Mutating an antibody Fv against a TF-B3 domain-containing protein

The binder covers a surface made mostly of beta strands and their adjoining loops on a TF-B3 domain-containing protein from Rubroshorea leprosula. Hydrophobic side chains lie there among charged ones, beside a glycine-rich turn. Every structure and outcome here reflects how a computational model sees the interface, and none comes from a laboratory measurement.

Target sequence: MASFEKELKRTDEGSMLVIPTRFARNHMRRVEGGRSENITVVDVGGSAWKFGYYVRRHRNPRPVLRSGWRRYVFEKGLKVGDRIIFERVDGFPELYRIGARRRIKLFGKEVWTDVF

Starting Fv: VH: EVQLVESGGGLVQPGGSLRLSCAASGFTFDKYLMNWVRQAPGKGLEWVGEIFPGDDRETTHYAESVKGRFTISRDDSKNSLYLQMNSLKTEDTAVYYCARFTYGYVDSSRGRGGEIPWGQGTTVTVSS VL: DIVMTQTPLSLSVTPGQPASISCKSSQSLVTYSSFTLLNWVLQKPGQSPQRLIYEASRRASGVPDRFSGSGSGTDFTLKISRVEAEDVGVYYCMQSRGGLTFGQGTKLEIK

The two are predicted to dock like this:
């Protein structure tokens, strides 16, 4: 399955999203020599977002979405503790999807919001 | 209010070509993927393909039944979506809809989740 | 391609009675334990299609609460608790996990 879910950390709320290395290796386009390439990701509303995808090759690799991520965080109101759901669509190269959920209290119980 | 209006349908012979248009209004067209869906007479809905917006508009995906014969394009400055249909077959006879698909809730704070804007459709008839 | 199979293909219901439509997919529609990319679409006579349900169980804006969706993985159900005359039309399940494919449709009629 070409997807991952991740709880946002403080670094992810800022300027970049760290992508799980196994997901990046298996499902994302290989990027040469520490270069950045843009990927297009569609949110649950069908709106497209452009993110810069970067991987450092000569040290412990840390694949990240960098450019464009801060704007996405701001416009969606993402916070530390929100869960990101990210997917590459099998059979459709170049198609990625992203969504988020938030834990809230409702009637004294913690529940997850609808995906936004 | 989101509106999608298809046009360009008509009668065409097998092997012929036809270009459909979809005029969009009421939303930021250049931020959204757009889709074509068709429905043959007395049959169900069939997805035709999709196209990415903005600088990614060269990215398209097609159903196997139309791949190589149909081309989706868009002009974001005119808020217009197009379907170029070549090498038409009688099986391509259908009402063609444009649609802006959403896969979930866009903005939970506004309560407007889950709707798919559809056009009214334009009819293509491929017949000798 | 992900194949969607609906049953029944036709359904005749007395007003006020419940209706149930089944949909099976050839592959799981769950992306990561939290997303199920299964939709229900209604096309009323002479009208364009409209989405009723997304994410298997969530009602689209403006859809009455007598419509409910359930299921996961590959097996899904749309239920109408009390059918009304305005519910006449063709119901489609549609997957959006890999491309977009529709079931054959279920025509709902009033007895």
């Amino acid at each position: 399955m070409a997807s991952f879910e991740k709880e946002l950390k403080r670094t992810d709320e800022g300027s970049m999203l760290v992508i799980p290395t196994r997901f990046a290796r298996n499902h994302m386009r290989r990027v040469e020599g520490g270069r950045s390439e843009n990927i297009t990701v569609v949110d649950v509303g069908g709106s497209a977002w452009k993110f810069g995808y970067y991987v450092r090759r000569h040290r412990n690799p840390r694949p990240v979405l960098r450019s464009g991520w801060r704007r996405y965080v701001f416009e969606k109101g993402l916070k530390v503790g929100d869960r990101i759901i990210f997917e590459r669509v099998d059979g459709f190269p170049e198609l990625y999807r992203i969504g988020a959920r938030r834990r809230i209290k409702l009637f004294g119980k913690e529940v997850w919001t609808d995906v936004f | 209010e989101v509106q999608l209006v298809e046009s360009g349908g008509g009668l065409v012979q097998p092997g012929g070509s036809l270009r459909l248009s979809c005029a969009a209004s009421g939303f930021t067209f250049d931020k959204y993927l757009m889709n074509w869906v068709r429905q043959a007479p007395g049959k169900g809905l069939e997805w035709v393909g999709e196209i990415f917006p903005g600088d990614d508009r060269e990215t398209t995906h097609y159903a196997e039944s139309v791949k190589g014969r149909f081309t989706i394009s868009r002009d974001d400055s005119k808020n217009s979506l197009y379907l170029q249909m070549n090498s038409l077959k009688t099986e391509d006879t259908a009402v063609y809809y444009c649609a802006r698909f959403t896969y979930g809730y866009v903005d939970s704070s506004r309560g407007r989740g889950g709707e798919i804007p559809w056009g009214q459709g334009t009819t293509v008839t491929v017949s000798s | 391609d992900i194949v969607m199979t609906q049953t029944p293909l036709s359904l005749s219901v007395t007003p006020g009675q419940p209706a149930s439509i089944s949909c099976k997919s050839s592959q799981s529609l769950v992306t990561y334990s939290s997303f199920t990319l299964l939709n229900w679409v209604l096309q009323k006579p002479g009208q364009s299609p409209q989405r009723l349900i997304y994410e298997a169980s969530r009602r689209a804006s403006g859809v009455p609460d007598r419509f409910s969706g359930s299921g996961s993985g590959t097996d899904f159900t749309l239920k109408i608790s009390r059918v009304e005359a305005e519910d006449v039309g063709v119901y489609y399940c549609m997957q959006s996990r890999g491309g977009l494919t529709f079931g054959q449709g279920t025509k709902l009629e009033i007895k």

Binder residues carry the prefix VH or VL, and unprefixed residues belong to the target. Numbering runs sequentially along each chain, without an antibody scheme. Each mutant is made from, and compared with, the working design, meaning the best one so far.

Problem: What happens with VH Tyr105Leu in CDR-H3 and VL Leu100Tyr in CDR-L3?

Solution: Predicted affinity rises, and both mutations enter the working design. VH Tyr105 grazes Val44 and Val115, whereas the leucine grazes Val44 and Gly45. The new VL tyrosine just reaches target Arg97, where leucine has no lasting contact. Nearby, VH Tyr103 gains packing against Val44, so the benefit may come indirectly from a better-seated CDR-H3.

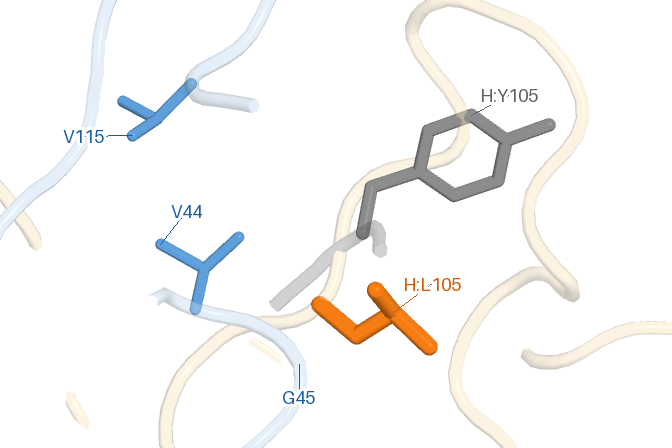
VH Tyr105Leu, with the old side chain gray, the new one orange, and target Val44, Gly45 and Val115 blue. Throughout, dashed lines are the polar contacts of just the one model drawn; the text follows the consensus of the predictions, so the two can differ.

Problem: How does the complex respond to VH Ser108Thr in CDR-H3 and VL Thr31Lys in CDR-L1?

Solution: The pair is predicted to destabilize it greatly and is dropped. VH Ser108 has no regular target partner, while VL Thr31 rests against Glu87. Lysine might seem suited to that acid, but the mutant cannot be placed reliably, leaving the cause open.

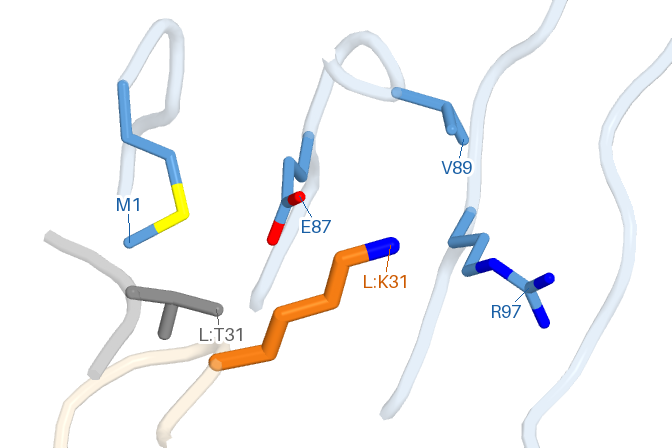
VL Thr31Lys beside target Met1, Glu87, Val89 and Arg97.

Problem: What follows from VL Leu37Ile in CDR-L1 and VL Ser96Asn in CDR-L3?

Solution: Predicted affinity falls, and neither is kept. Both positions retain their contacts with target Arg97, a light touch and a backbone hydrogen bond respectively. Elsewhere, VL Arg97 gains a salt bridge to Asp90, but VH His61 loses its hydrogen bond to the Pro93 backbone. The mutated residues' own contacts do not explain the decline.

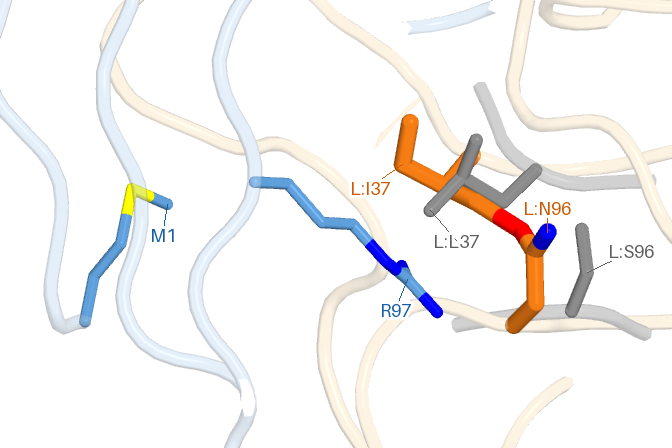
VL Ser96Asn and VL Leu37Ile with target Met1 and Arg97.

Problem: How do VH Pro53Lys in CDR-H2 and VL Arg58Asn in CDR-L2 fare?

Solution: Predicted affinity falls steeply, so the working design stands. VH Pro53 lies against Ala48, and VL Arg58 forms a salt bridge with Asp114 that neutral asparagine cannot reproduce. Losing that charge or the proline's rigidity could matter, though the mutant has no dependable pose to inspect.

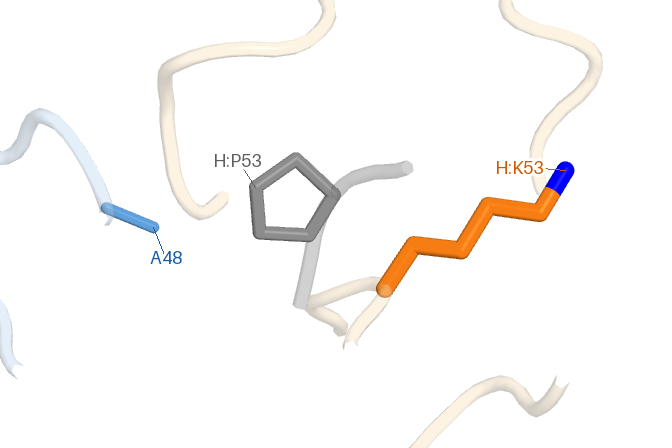
VH Pro53Lys near target Ala48, overlaid on the working design's pose.

Problem: What is the effect of VH Asp56Gly in CDR-H2 with VH Val106Pro in CDR-H3?

Solution: Strong destabilization is predicted, and both are discarded. VH Asp56 bonds to Thr40 and pairs with Lys50, while VH Val106 only brushes Val44. No clear binding mode emerges afterward. Glycine loosens a backbone and proline restricts it, so altered loop shapes are a possible cause.

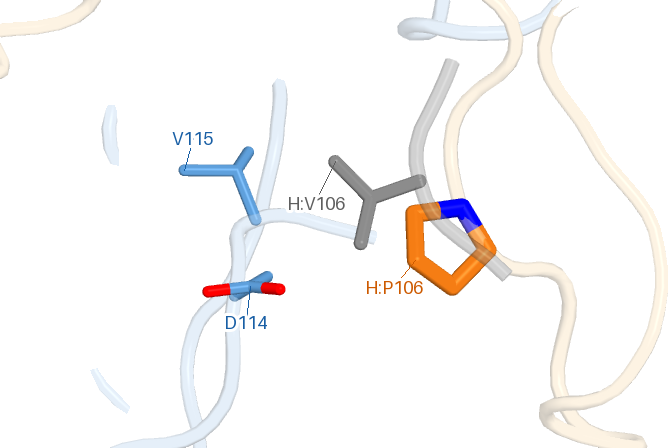
VH Val106Pro near target Asp114 and Val115, overlaid on the working design's pose.

Problem: Where do VH Lys31Leu in CDR-H1 and VH Pro53Tyr in CDR-H2 lead?

Solution: Predicted affinity falls sharply, and the mutant is set aside. VH Lys31 makes backbone hydrogen bonds with Ser47 and Ala48 but sits near the like-charged Arg71. Leucine would remove that repulsion, yet no reliable pose results. Both replacements of VH Pro53 accompany large losses, hinting that compact proline suits Ala48, though neither is tested alone.

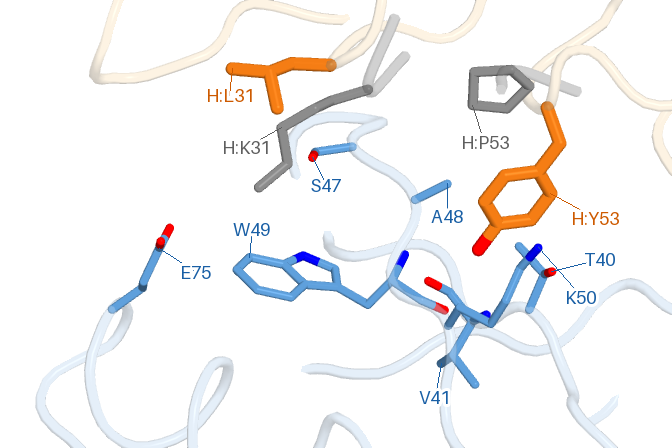
VH Pro53Tyr and VH Lys31Leu, overlaid on the working design's pose, near target Thr40, Ser47, Ala48 and Lys50.

Problem: What do VH Tyr103Gly and VH Val106Lys, both in CDR-H3, do?

Solution: They are predicted to destabilize the complex severely and are not retained. VH Tyr103 packs against Val44 and Arg97 and pairs its backbone with that of Val44. Glycine removes the ring, while lysine puts a charge where VH Val106 skims the hydrophobic Val44. Either could explain why the mutant finds no convincing position.

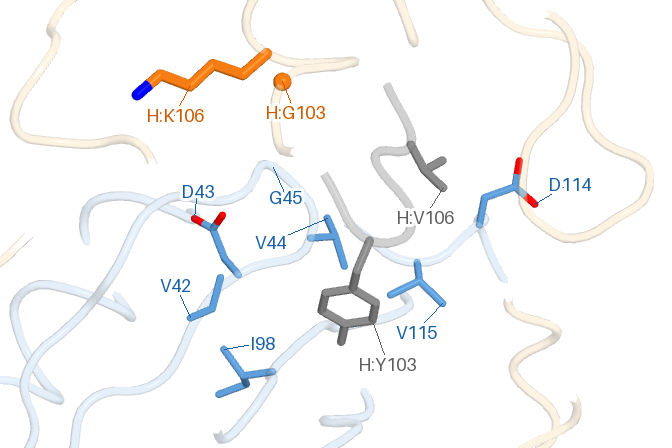
VH Tyr103Gly and VH Val106Lys, overlaid on the working design's pose, near target Val42, Val44, Asp114 and Val115.

Problem: What comes of VH Leu33Phe in CDR-H1, VH Leu105Tyr in CDR-H3 and VL Arg97Tyr in CDR-L3?

Solution: A large fall in predicted affinity rules them out. The binder docks differently. VH Leu33 packs against Val42 and bonds to the Gly46 backbone, whereas phenylalanine meets Thr40 and Ala48. VH Tyr105 lands on Thr40, Ala48, Trp49 and Lys50, and VL Tyr97 keeps the backbone bond to target Arg97 but loses Met1. The added rings may not fit the earlier arrangement.

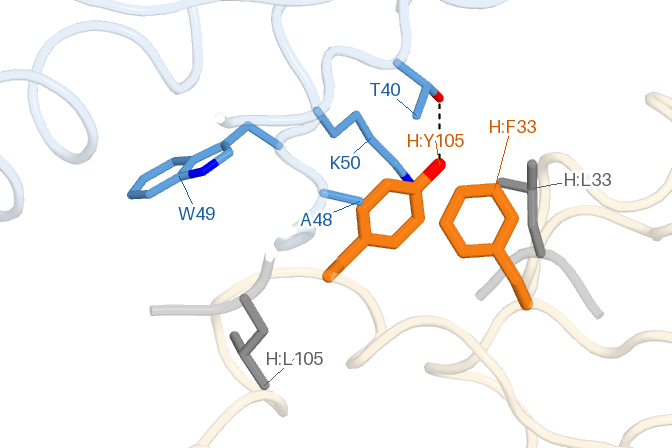
VH Leu105Tyr and VH Leu33Phe at target Thr40, Ala48, Trp49 and Lys50, with the old binder overlaid on the new pose.

Problem: How do VL Ser34Trp in CDR-L1 and VL Arg97Gln in CDR-L3 fare?

Solution: The pair is predicted to stabilize the complex and joins the working design. VL Ser34 has no persistent contact, but tryptophan hydrogen-bonds to Glu5 and spreads over Ile84, Ile85, Arg101 and Val115. Neighboring CDR-L1 residues gain packing too, while the glutamine preserves contacts with Met1 and target Arg97. The indole, offering a broad face and a hydrogen-bond donor, plausibly suits this patch, although the two mutations' effects cannot be separated.

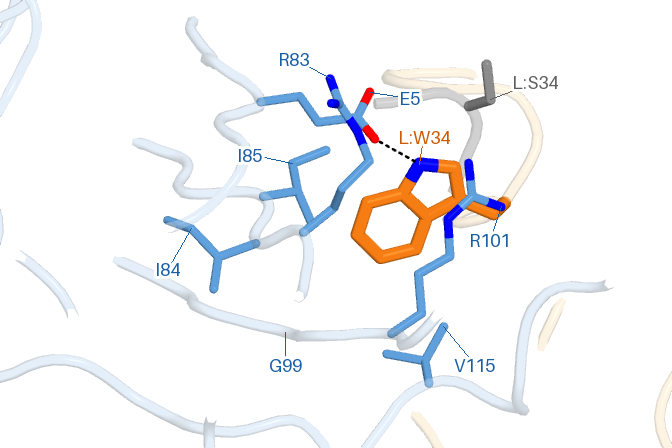
VL Ser34Trp among target Glu5, Ile84, Ile85, Arg101 and Val115, with the old binder overlaid on the new pose.

Problem: What happens with VH Tyr32Ser, VH Phe52His and VH Leu105Arg, one in each VH CDR?

Solution: Predicted affinity falls, and none is carried forward. Serine merely brushes Gly46, where tyrosine covers Gly46 and Ser47. Histidine keeps Leu95 but gives up Thr40 and Glu94, and VH position 105 remains peripheral. The backbone bond from VH Leu33 to Gly46 also disappears, suggesting that the larger aromatic rings help seat these loops.

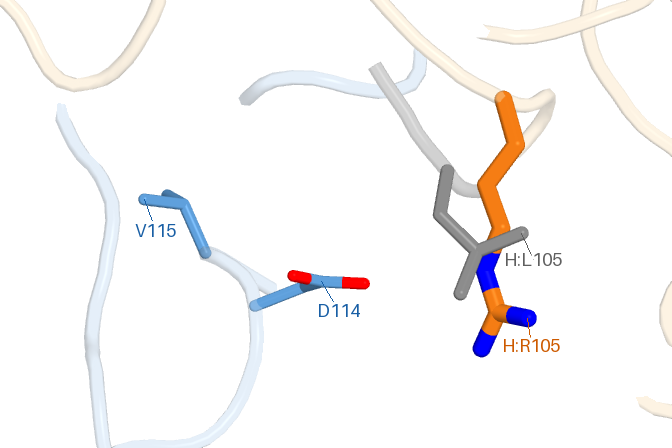
VH Leu105Arg beside target Asp114 and Val115.

Problem: What is the effect of VH Asp55Glu and VH Asp56Glu in CDR-H2, with VH Thr102Ser in CDR-H3?

Solution: Predicted affinity rises, and all three are kept. Neither glutamate holds a target contact, so VH position 56 loses its hydrogen bond to Thr40 and salt bridge to Lys50. Serine sits against Gly45 as threonine does. VL Trp34 adds Ala100, but VL Thr31 and VL Phe35 leave Ile85. These contacts do not account for the improvement.

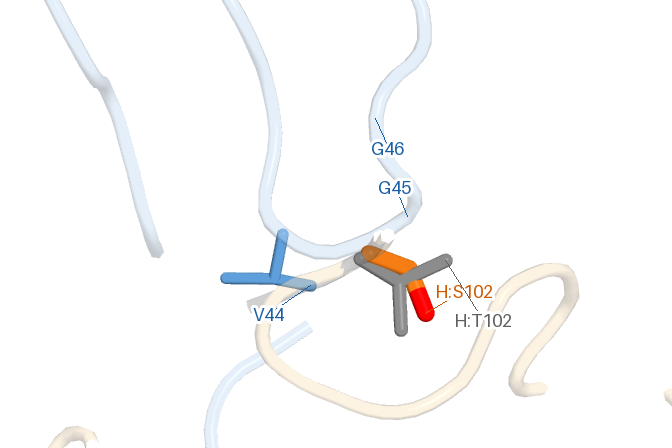
VH Thr102Ser beside target Val44, Gly45 and Gly46.

Problem: How does the complex respond to VH Tyr32Asp in CDR-H1 and VH Glu50Asp in CDR-H2?

Solution: It is predicted to be far less stable, so both are rejected. VH Tyr32 covers Gly46 and Ser47, while VH Glu50 only skirts Phe92 and Leu95. The mutant's placement is uncertain, but a short, charged aspartate is probably a poor substitute for a ring against that turn.

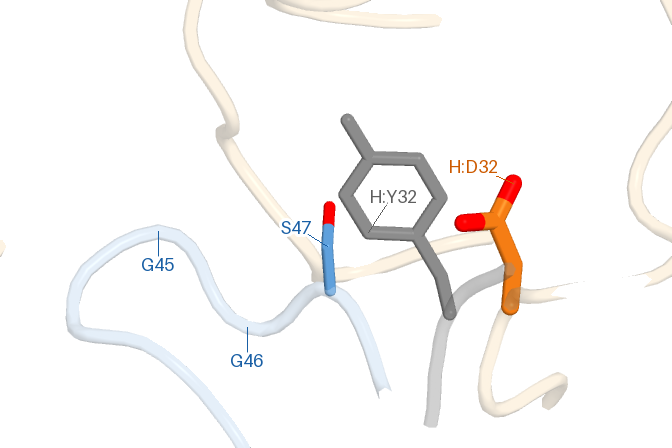
VH Tyr32Asp with target Gly45, Gly46 and Ser47.

Problem: What follows from VH Tyr32Ala and VH Leu33Gly in CDR-H1, plus VL Gly99Gln in CDR-L3?

Solution: Predicted affinity falls, leaving the working design unchanged. Alanine hardly reaches Gly46, and VH Gly33 keeps the backbone bond to Gly46 but loses Val42. Glutamine turns a faint contact with Phe92 into packing, and VH Arg100 gains hydrogen bonds to Gly45 and Ser47. These gains apparently cannot replace the trimmed side chains.

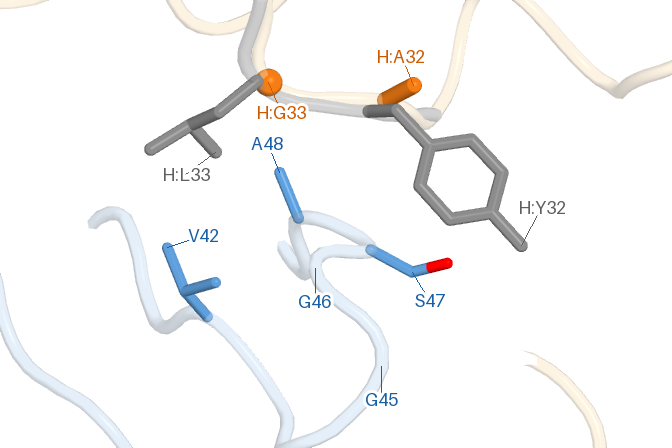
VH Leu33Gly and VH Tyr32Ala near target Val42, Gly46, Ser47 and Ala48.

Problem: Where do VL Trp34Arg and VL Phe35Trp in CDR-L1, with VL Gly98Tyr in CDR-L3, lead?

Solution: They are predicted to destabilize the complex greatly and are dropped. Arginine only grazes Glu5 and Arg101, giving up the tryptophan's hydrogen bond and broad packing. VL Trp35 reaches beyond Val115 to residues including Val44 and Ile85, and VL Tyr98 meets Met1. Bulk elsewhere does not seem to compensate for the vacated patch.

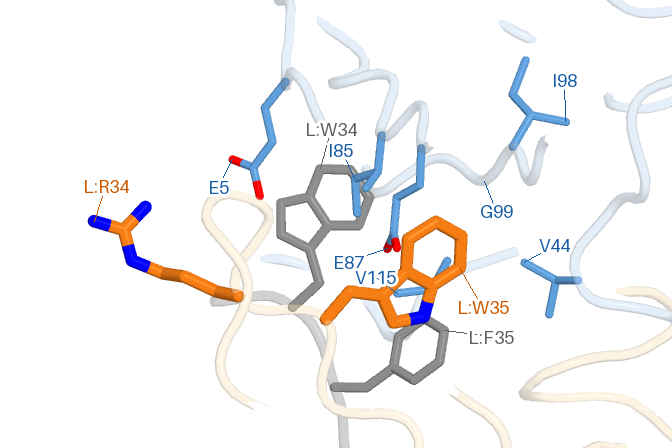
VL Trp34Arg and VL Phe35Trp among target Glu5, Val44, Ile85, Glu87 and Val115.

Problem: What do VH Leu33Phe in CDR-H1 and VL Thr31Phe in CDR-L1 do?

Solution: Predicted affinity falls a long way, and neither is adopted. Both rings add packing, VH Phe33 with Thr40 and Ala48, and VL Phe31 with Ile85 and target Arg97. However, the binder shifts, and VH Lys31 loses its backbone bonds to Ser47 and Ala48. Both mutants carrying VH Phe33 move, which suggests that the ring is too bulky there.

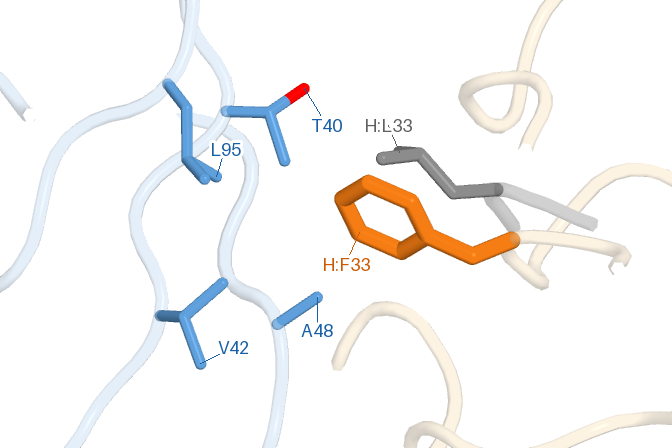
VH Leu33Phe at target Thr40, Val42, Ala48 and Leu95, with the old binder overlaid on the new pose.

Problem: What comes of VL Tyr32Phe and VL Trp34Ser in CDR-L1, with VL Gln97Tyr in CDR-L3?

Solution: Severe destabilization is predicted, and the working design stays. Serine retains only a faint touch on Val115. VL Phe32 leaves Ser3 for a patch including Val44, Glu87 and Val115, while VL Tyr97 adds Val89. CDR-H1 loses contacts with Ser47 and Val42. As before, removing VL Trp34 accompanies a large loss, consistent with an anchoring role.

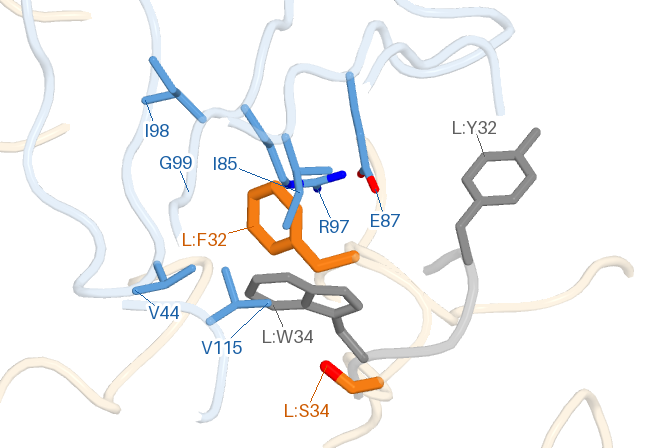
VL Tyr32Phe and VL Trp34Ser near target Val44, Ile85, Glu87 and Val115, with the old binder overlaid on the new pose.

The best design of the series carries VH Asp55Glu, Asp56Glu, Thr102Ser and Tyr105Leu, together with VL Ser34Trp, Arg97Gln and Leu100Tyr. Its predicted affinity is far above that of the starting Fv, and its interface is modelled with confidence.

Final Fv: VH: EVQLVESGGGLVQPGGSLRLSCAASGFTFDKYLMNWVRQAPGKGLEWVGEIFPGEERETTHYAESVKGRFTISRDDSKNSLYLQMNSLKTEDTAVYYCARFSYGLVDSSRGRGGEIPWGQGTTVTVSS VL: DIVMTQTPLSLSVTPGQPASISCKSSQSLVTYSWFTLLNWVLQKPGQSPQRLIYEASRRASGVPDRFSGSGSGTDFTLKISRVEAEDVGVYYCMQSQGGYTFGQGTKLEIK

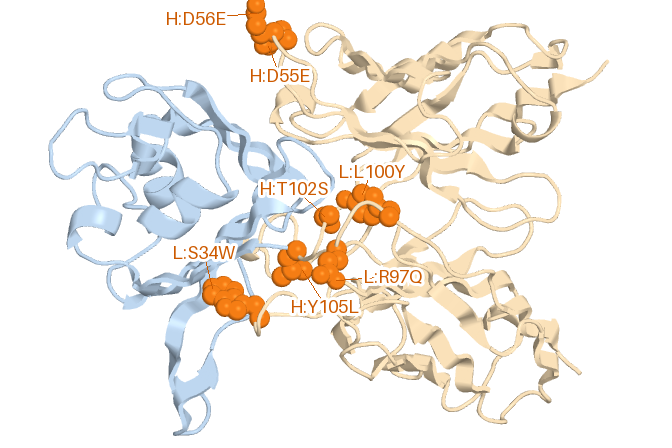
The final complex, with the target pale blue, the binder pale orange and side chains that differ from the start as orange spheres.

Against this target, the predictions favor tryptophan at VL 34, bonded to Glu5 and lying across Ile85 and Val115. Around the turn from Val42 to Ala48, they favor aromatic VH Tyr32, VH Phe52 and VH Tyr103, medium-sized VH Leu33 and compact VH Pro53, with backbone hydrogen bonds from CDR-H1 and CDR-H3. The preferred design also keeps small VL Thr31 against Glu87 and positive VL Arg58 against Asp114, whereas the salt bridge to Lys50 appears dispensable.

Because the mutations come in groups, each preference is an inference. The predictions argue against shrinking or charging those aromatic residues, placing phenylalanine at VH 33, or adding packing at the cost of the backbone bonds around the turn.